Our target was a DUF6438 domain-containing protein from Hymenobacter, possibly just one domain of it: MSLLNSCSTARPDATTANATSNATPAVVTAQLTAVQQTAEPVLLFEKTPCFGPCPVYKATIYADGRVQYEGEQNVPLIGKHALRLPADTVTYIRRQAESMGFGSLRSAYSQNVTDLPSTYLTLRQPDGSLKEVRVEGGAPAELEKLLAYIHRHIKQIAVAKN

Our starting point was a 67-residue minibinder: QTAAELAQLRRETHGEPTYQEFVQLKKEYEKVRDQNRRNKYLPGAKPSKKIKRLLKKLLKLLEKFAQ

Predicted starting complex, target first:
Amino acid sequence: MSLLNSCSTARPDATTANATSNATPAVVTAQLTAVQQTAEPVLLFEKTPCFGPCPVYKATIYADGRVQYEGEQNVPLIGKHALRLPADTVTYIRRQAESMGFGSLRSAYSQNVTDLPSTYLTLRQPDGSLKEVRVEGGAPAELEKLLAYIHRHIKQIAVAKN
Amino acid sequence: QTAAELAQLRRETHGEPTYQEFVQLKKEYEKVRDQNRRNKYLPGAKPSKKIKRLLKKLLKLLEKFAQ
């Protein structure tokens, strides 16, 4: 039985079972692209209201420096904006947090003064989980310095965009 | 006492109900955030609609306080 008589390749199901391959190649390509792009945030930062003129905003930050920013009140930039930090700045923040043992910090440092602002810092941990710490006051000095550093850099890119 | 009377008058003059409502909403906001901390390891966790609503209420109260 010779197949040389059929000039057309009779593999429509191979092309459609290539749908296993086509769905698989398209799905695999999308999956590889998503994995390569690092779709998960590594840093979330939020400053909450006080009974006064405190800055209020949140920022979702990715390893490559992308920032999804939303300014609410008493900030140089209001509304939702896509901003960018240098990737080295994000790496520096993560290294400083690791160096201070951020993963072992308490979940909250509070003086129970509800009309004061809180700052929330959430960081992707080396094991891939997220750790959030709320700071109203009384946190270790190195954490307070890191929060101020993060705020300054977000403020800088917000001012530049305005 | 005179000091107590002045403190009460400032609260009444500067929107004491607004201050008390702010304190209540802020406590609830922080409580909900702290309770959700147990789900931190879930990828793609969305902020709860309650958290967003509480923040909007807080901001609305502060607009009244500023003006």

The target's site combined strands, bearing Glu46, Tyr120 and Glu132, with loops, bearing Pro49, Phe51 and Asp115. The binder met it with its second and third helices. Every structure and binding verdict you'll meet here came from computation, not measurement.

With p.Tyr41Trp + p.Leu55Val in place, the binder was predicted to underperform the starting design. On helix 2, the larger ring left the target's Ser129 and Leu130 for Leu44. On helix 3, the shorter valine lost touch with the target's Pro49, and the pose moved. Either swap could have been responsible.

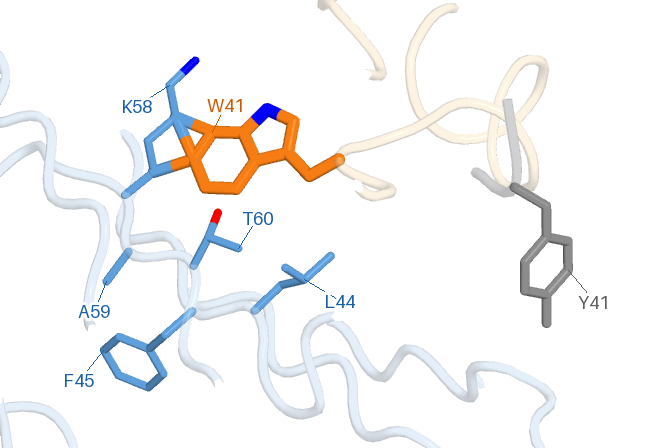
Here is p.Tyr41Trp near the target's Leu44 and Lys58, the old binder overlaid on the new pose, with the old side chain gray, the new orange and target residues blue. Each close-up shows one of several predicted models, with close polar atoms joined by dashes; a bond that most other predictions lack is treated as absent in the text.

For p.Glu30Pro + p.Pro43Phe, predicted binding was about unchanged. Proline on helix 2 gave up a hydrogen bond to the target's Ser118 and a salt bridge to Arg134, while the loop phenylalanine found the target's Leu44, Phe45, Glu46 and Lys58. Perhaps gain offset loss. We kept neither swap.

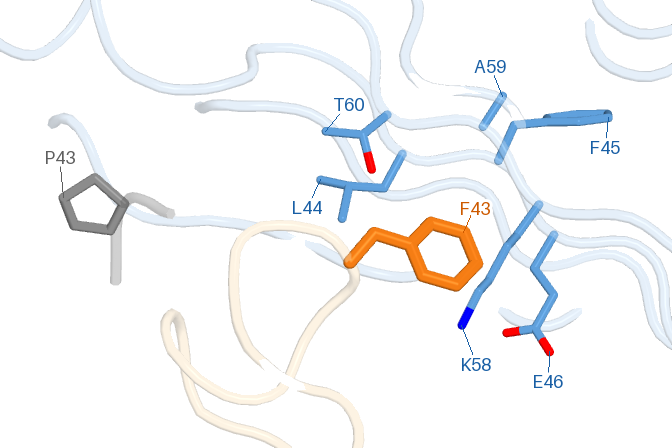
This shows p.Pro43Phe by the target's Leu44, Phe45 and Glu46, the old binder overlaid on the new pose.

The binder was next altered by p.Lys26His + p.Leu62His, and its modelled grip loosened. Lys26 had hydrogen-bonded to the target's backbone at Pro49 and Leu116, and Leu62 had rested against Pro49 and Phe51. Histidine may have lacked the reach of one and the greasiness of the other, but no reliable pose emerged.

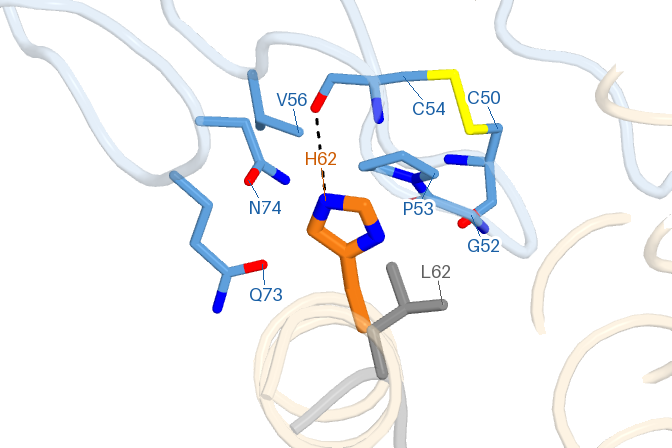
Here is p.Leu62His with the target's Cys50, Pro53 and Val56.

Carrying p.Arg33Met + p.Leu59Gly, the mutant fell far short of the start in the prediction. Arg33, on helix 2, had formed salt bridges with the target's Glu46 and Glu132, which neutral methionine cannot do. Glycine removed the helix 3 side chain that had covered the target's Val56, Glu72 and Gln73. The binder could not be placed with confidence.

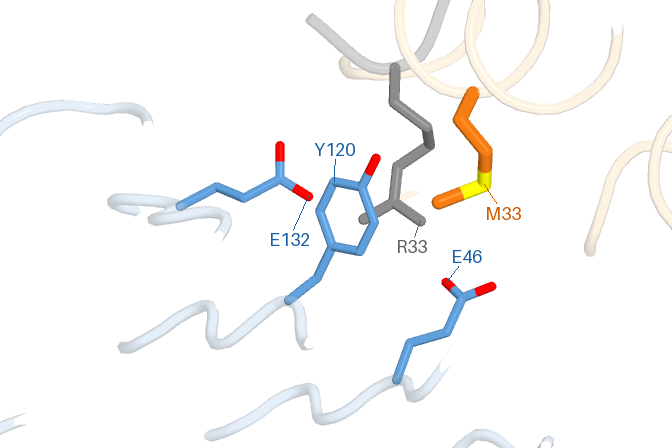
This is p.Arg33Met among the target's Glu46, Tyr120 and Glu132.

For p.Tyr19Asn + p.Lys40Ser + p.Pro43Ala, computed binding weakened. Asn19 still touched the target's Asp115, but lost the tyrosine's hydrogen bond there and its contact with Phe51. Ser40 no longer reached the target's Glu132, and position 43 stayed uninvolved. Losing the aromatic ring plausibly contributed.

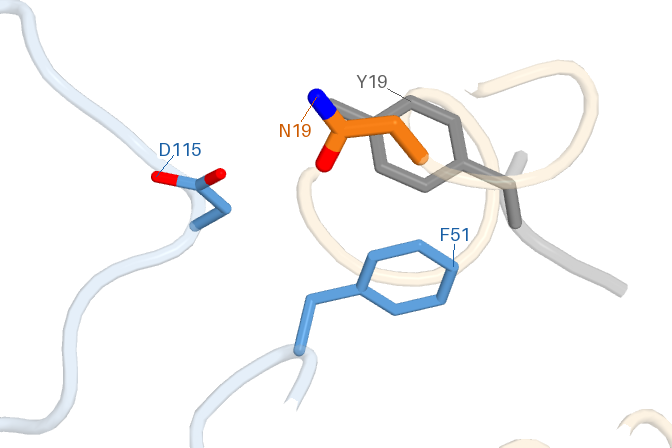
Here is p.Tyr19Asn beside the target's Phe51 and Asp115.

Then came p.Lys26Glu + p.Tyr29Ser + p.Leu55Trp, and the predicted hold became far looser, with no trustworthy pose. Glutamate cannot donate the hydrogen bonds Lys26 had offered the target's backbone. Serine was probably too short to replace Tyr29 against the target's Glu46 and Thr48, and tryptophan may have crowded Pro49.

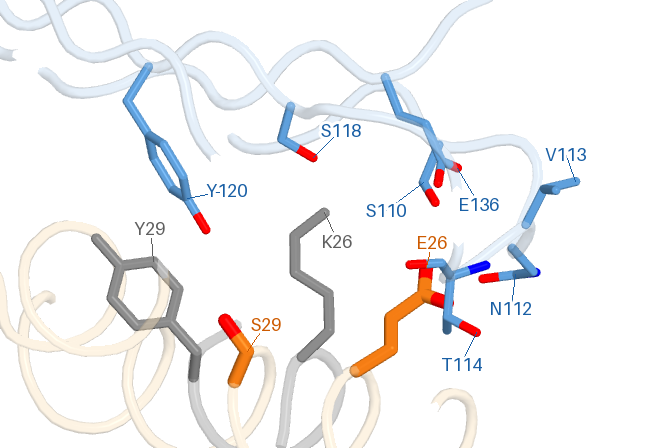
This shows p.Lys26Glu + p.Tyr29Ser, overlaid on the earlier pose, near the target's Thr114, Ser118 and Glu136.

With p.Arg33Gln + p.Leu55Phe, the binder was again expected to trail the start by a wide margin. Glutamine removed the charge facing the target's Glu46 and Glu132, and phenylalanine added bulk where leucine had met Pro49. The pose was uncertain, and we couldn't separate the two effects.

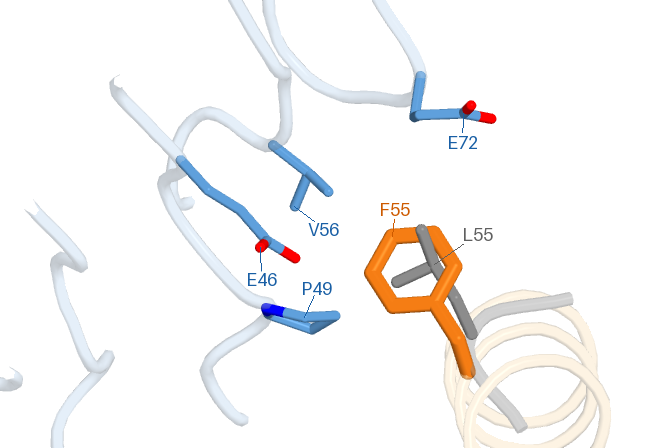
Here is p.Leu55Phe with the target's Glu46, Pro49 and Val56.

For p.Phe22Glu + p.Tyr29Phe + p.Phe65Trp, predicted binding was much weaker, without a dependable pose. Phe22 had nestled among the target's Pro49, Cys50, Phe51 and Asp115, seemingly a poor home for a negative charge. Position 29 also lost the hydroxyl that bonded to the target's Glu46, and position 65 grew bulkier beside Phe51.

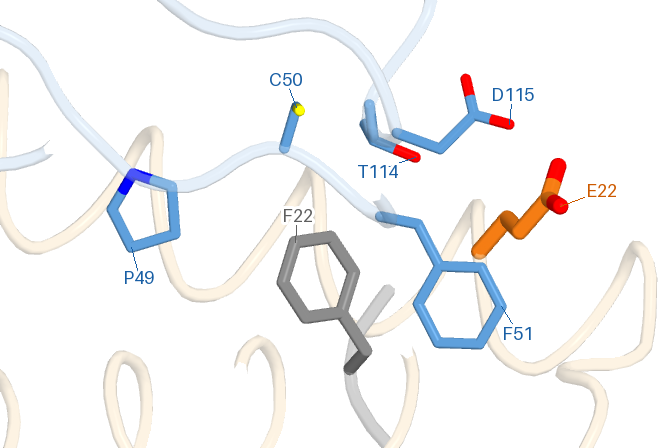
This shows p.Phe22Glu, overlaid on the earlier pose, by the target's Pro49, Phe51 and Asp115.

The binder was then altered by p.Asp34Asn + p.Leu54Gln, and its modelled grip tightened. On helix 2, position 34 traded a salt bridge with the target's Arg134 for a hydrogen bond to Tyr120. Position 54, on helix 3, made no lasting contact either way. The binder also resettled, bringing its Arg10 and His14, on helix 1, against the target's Phe51, which may explain the gain. This became the best design so far, and we carried both swaps forward.

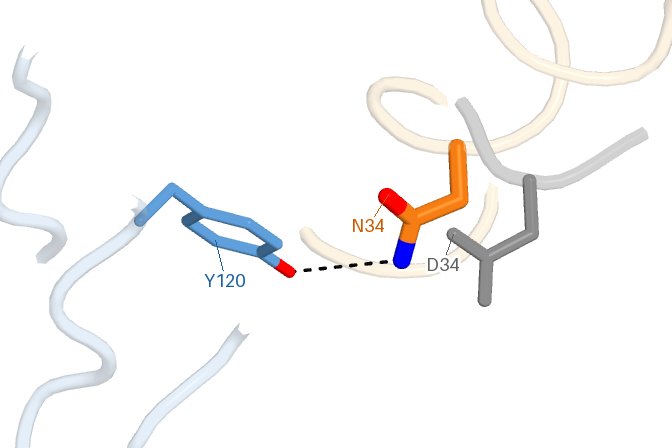
Here is p.Asp34Asn with the target's Tyr120, the old binder overlaid on the new pose.

With p.Val23Arg + p.Arg33His + p.Phe65Tyr in place, the mutant was predicted to underperform that design. Arg23 gained a hydrogen bond to the target's Thr114, but His33 managed only a hydrogen bond to Glu46 in place of the salt bridges. Tyr65 kept the target's Phe51 but lost a backbone bond to Gly52. As the pose changed, the binder's Arg10 and His14 slipped off Phe51.

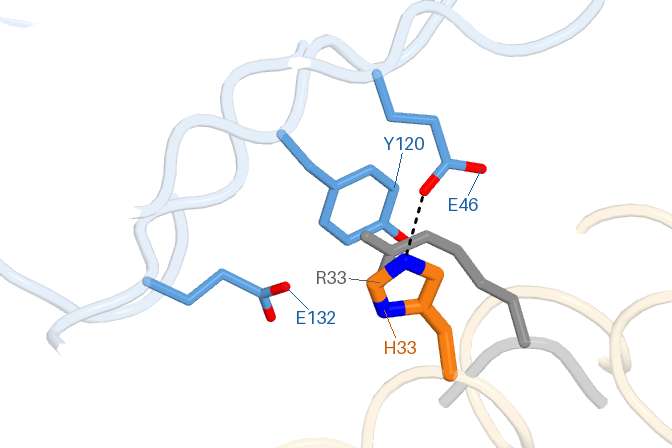
This is p.Arg33His among the target's Glu46, Tyr120 and Glu132.

For p.Val23Leu + p.Ala66Met, computed binding stayed about level with the best design so far. Leu23 leaned on the target's Thr114 and Asp115, and Met66, near the binder's tail, reached Pro49, Val56 and Gln73. The binder's Lys26, however, lost its bond to Pro49. The extra packing brought no clear benefit, so we left both swaps behind.

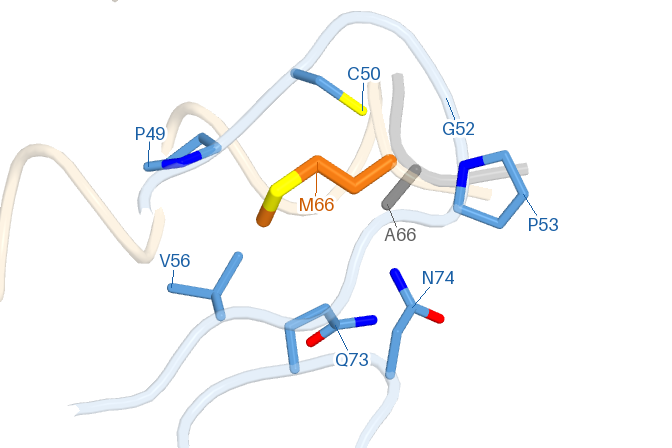
Here is p.Ala66Met by the target's Pro49, Val56 and Gln73.

Next came p.Lys27Leu + p.Arg33Glu + p.Leu59Ala, and the predicted hold slackened greatly, leaving no credible pose. Lys27 had only grazed the target's Thr114. The likelier culprits were Glu33, setting a negative charge against the target's Glu46 and Glu132, and Ala59, shrinking the side chain that had met Pro49 and Glu72.

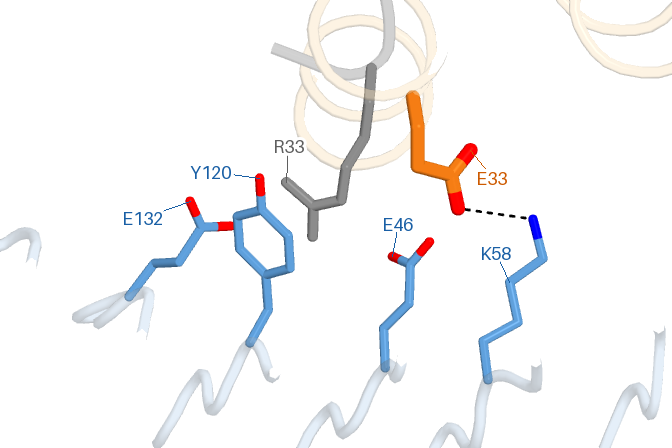
This is p.Arg33Glu with the target's Glu46, Tyr120 and Glu132.

With p.His14Met + p.Phe22Lys, the binder was expected to do far worse than the best design so far. Met14 let go of the target's Phe51, while Lys22 retained Phe51 but lost Cys50 and Asp115. The pose shifted, and the binder's Arg10 left Phe51 too. Flexible chains apparently substituted poorly for rings around this loop.

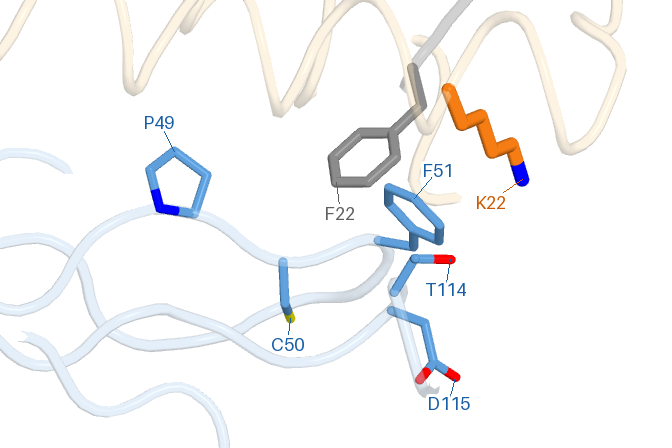
Here is p.Phe22Lys near the target's Cys50, Phe51 and Asp115.

For p.Arg10Lys + p.Phe22Tyr + p.Pro43Gly, predicted binding weakened. Lys10 lost arginine's hydrogen bond to the target's Phe51 backbone, and Gly43 lost contact with Leu130. Tyr22 added bonds to the target's backbone at Phe51 and Thr114, but the binder moved and its His14 left Phe51. New hydrogen bonds did not guarantee a gain.

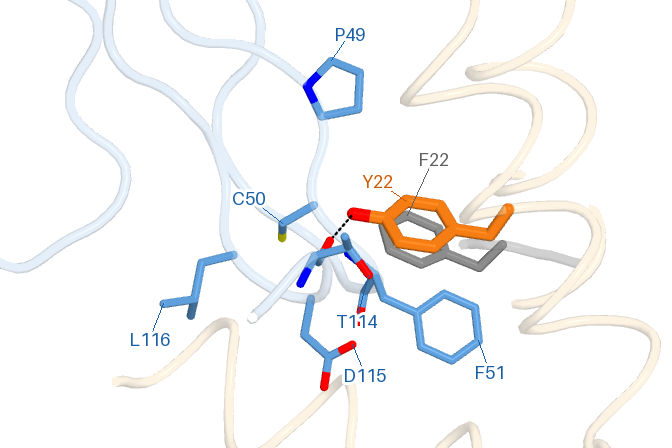
This shows p.Phe22Tyr with the target's Cys50, Phe51 and Thr114.

The binder was then altered by p.His14Tyr + p.Lys52Glu, and its computed grip firmed. Tyr14 offered the target's Phe51 a larger ring. On helix 3, Lys52 had sat near the target's like-charged Lys80, whereas Glu52 formed a salt bridge with Lys58, albeit close to Glu70. Either swap could have helped, even as the binder's Asn34 lost its bond to Tyr120. We kept both in the new best design so far.

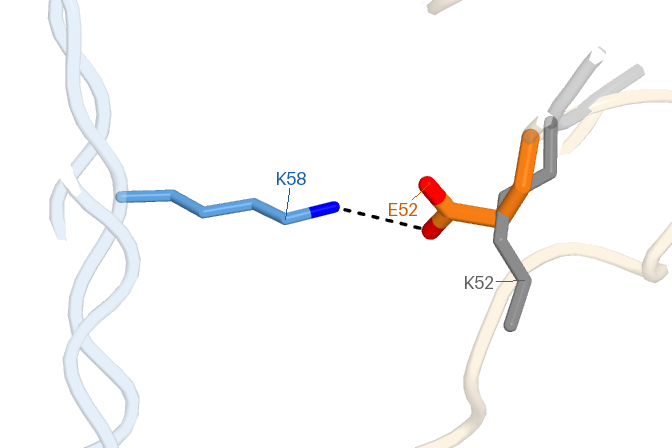
Here is p.Lys52Glu with the target's Lys58.

With p.Ala3Pro + p.Gln8Glu + p.Leu42Gly added, the binder was predicted to outperform that design. At the start of helix 1, Pro3 kept alanine's contact with the target's Leu116 and added Val113. Positions 8 and 42 made no lasting contact before or after. Elsewhere, the binder's Arg37 gained a salt bridge to the target's Glu46, while its Glu52 lost the one to Lys58. The contacts didn't single out a cause, and we kept all three swaps.

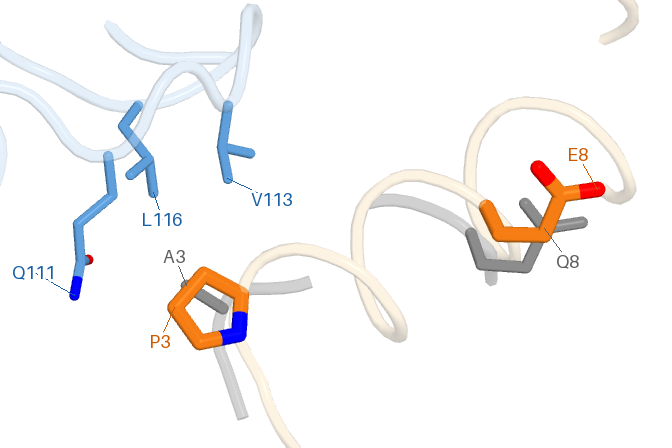
This shows p.Ala3Pro + p.Gln8Glu with the target's Gln111, Val113 and Leu116.

That mutant was the best overall, with a confidently modelled interface and predicted binding far better than the start: QTPAELAELRRETYGEPTYQEFVQLKKEYEKVRNQNRRNKYGPGAKPSKKIERQLKKLLKLLEKFAQ

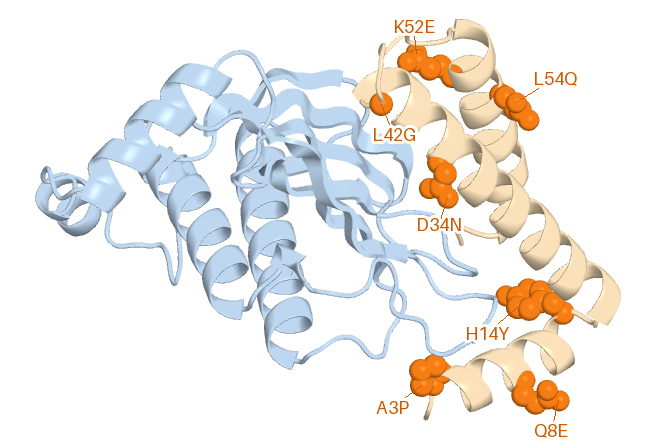
Here is the whole final complex, the target pale blue and the binder pale orange, with side chains that differ from the start as orange spheres.

So what did this target want? Since swaps always came in groups, these preferences are inferences. The predictions favored surrounding the target's Phe51 with rings at binder positions 14, 19, 22 and 65, with Arg10 bonding to its backbone and pairing with Asp115. They favored arginines at binder positions 33 and 37, facing the target's Glu46 and Glu132, and lysine at 26, donating hydrogen bonds to the loop backbone. Binder Tyr29 and Leu62 covered the target's Pro49, while Leu59 and Lys56 met Glu72.

As for what to avoid, every mutant that replaced the binder's Arg33, Lys26, Phe22 or Leu55, or shrank Leu59, was predicted to bind less well. Above all, the predictions favored keeping charge out of binder position 22 and a long, positive side chain at 33.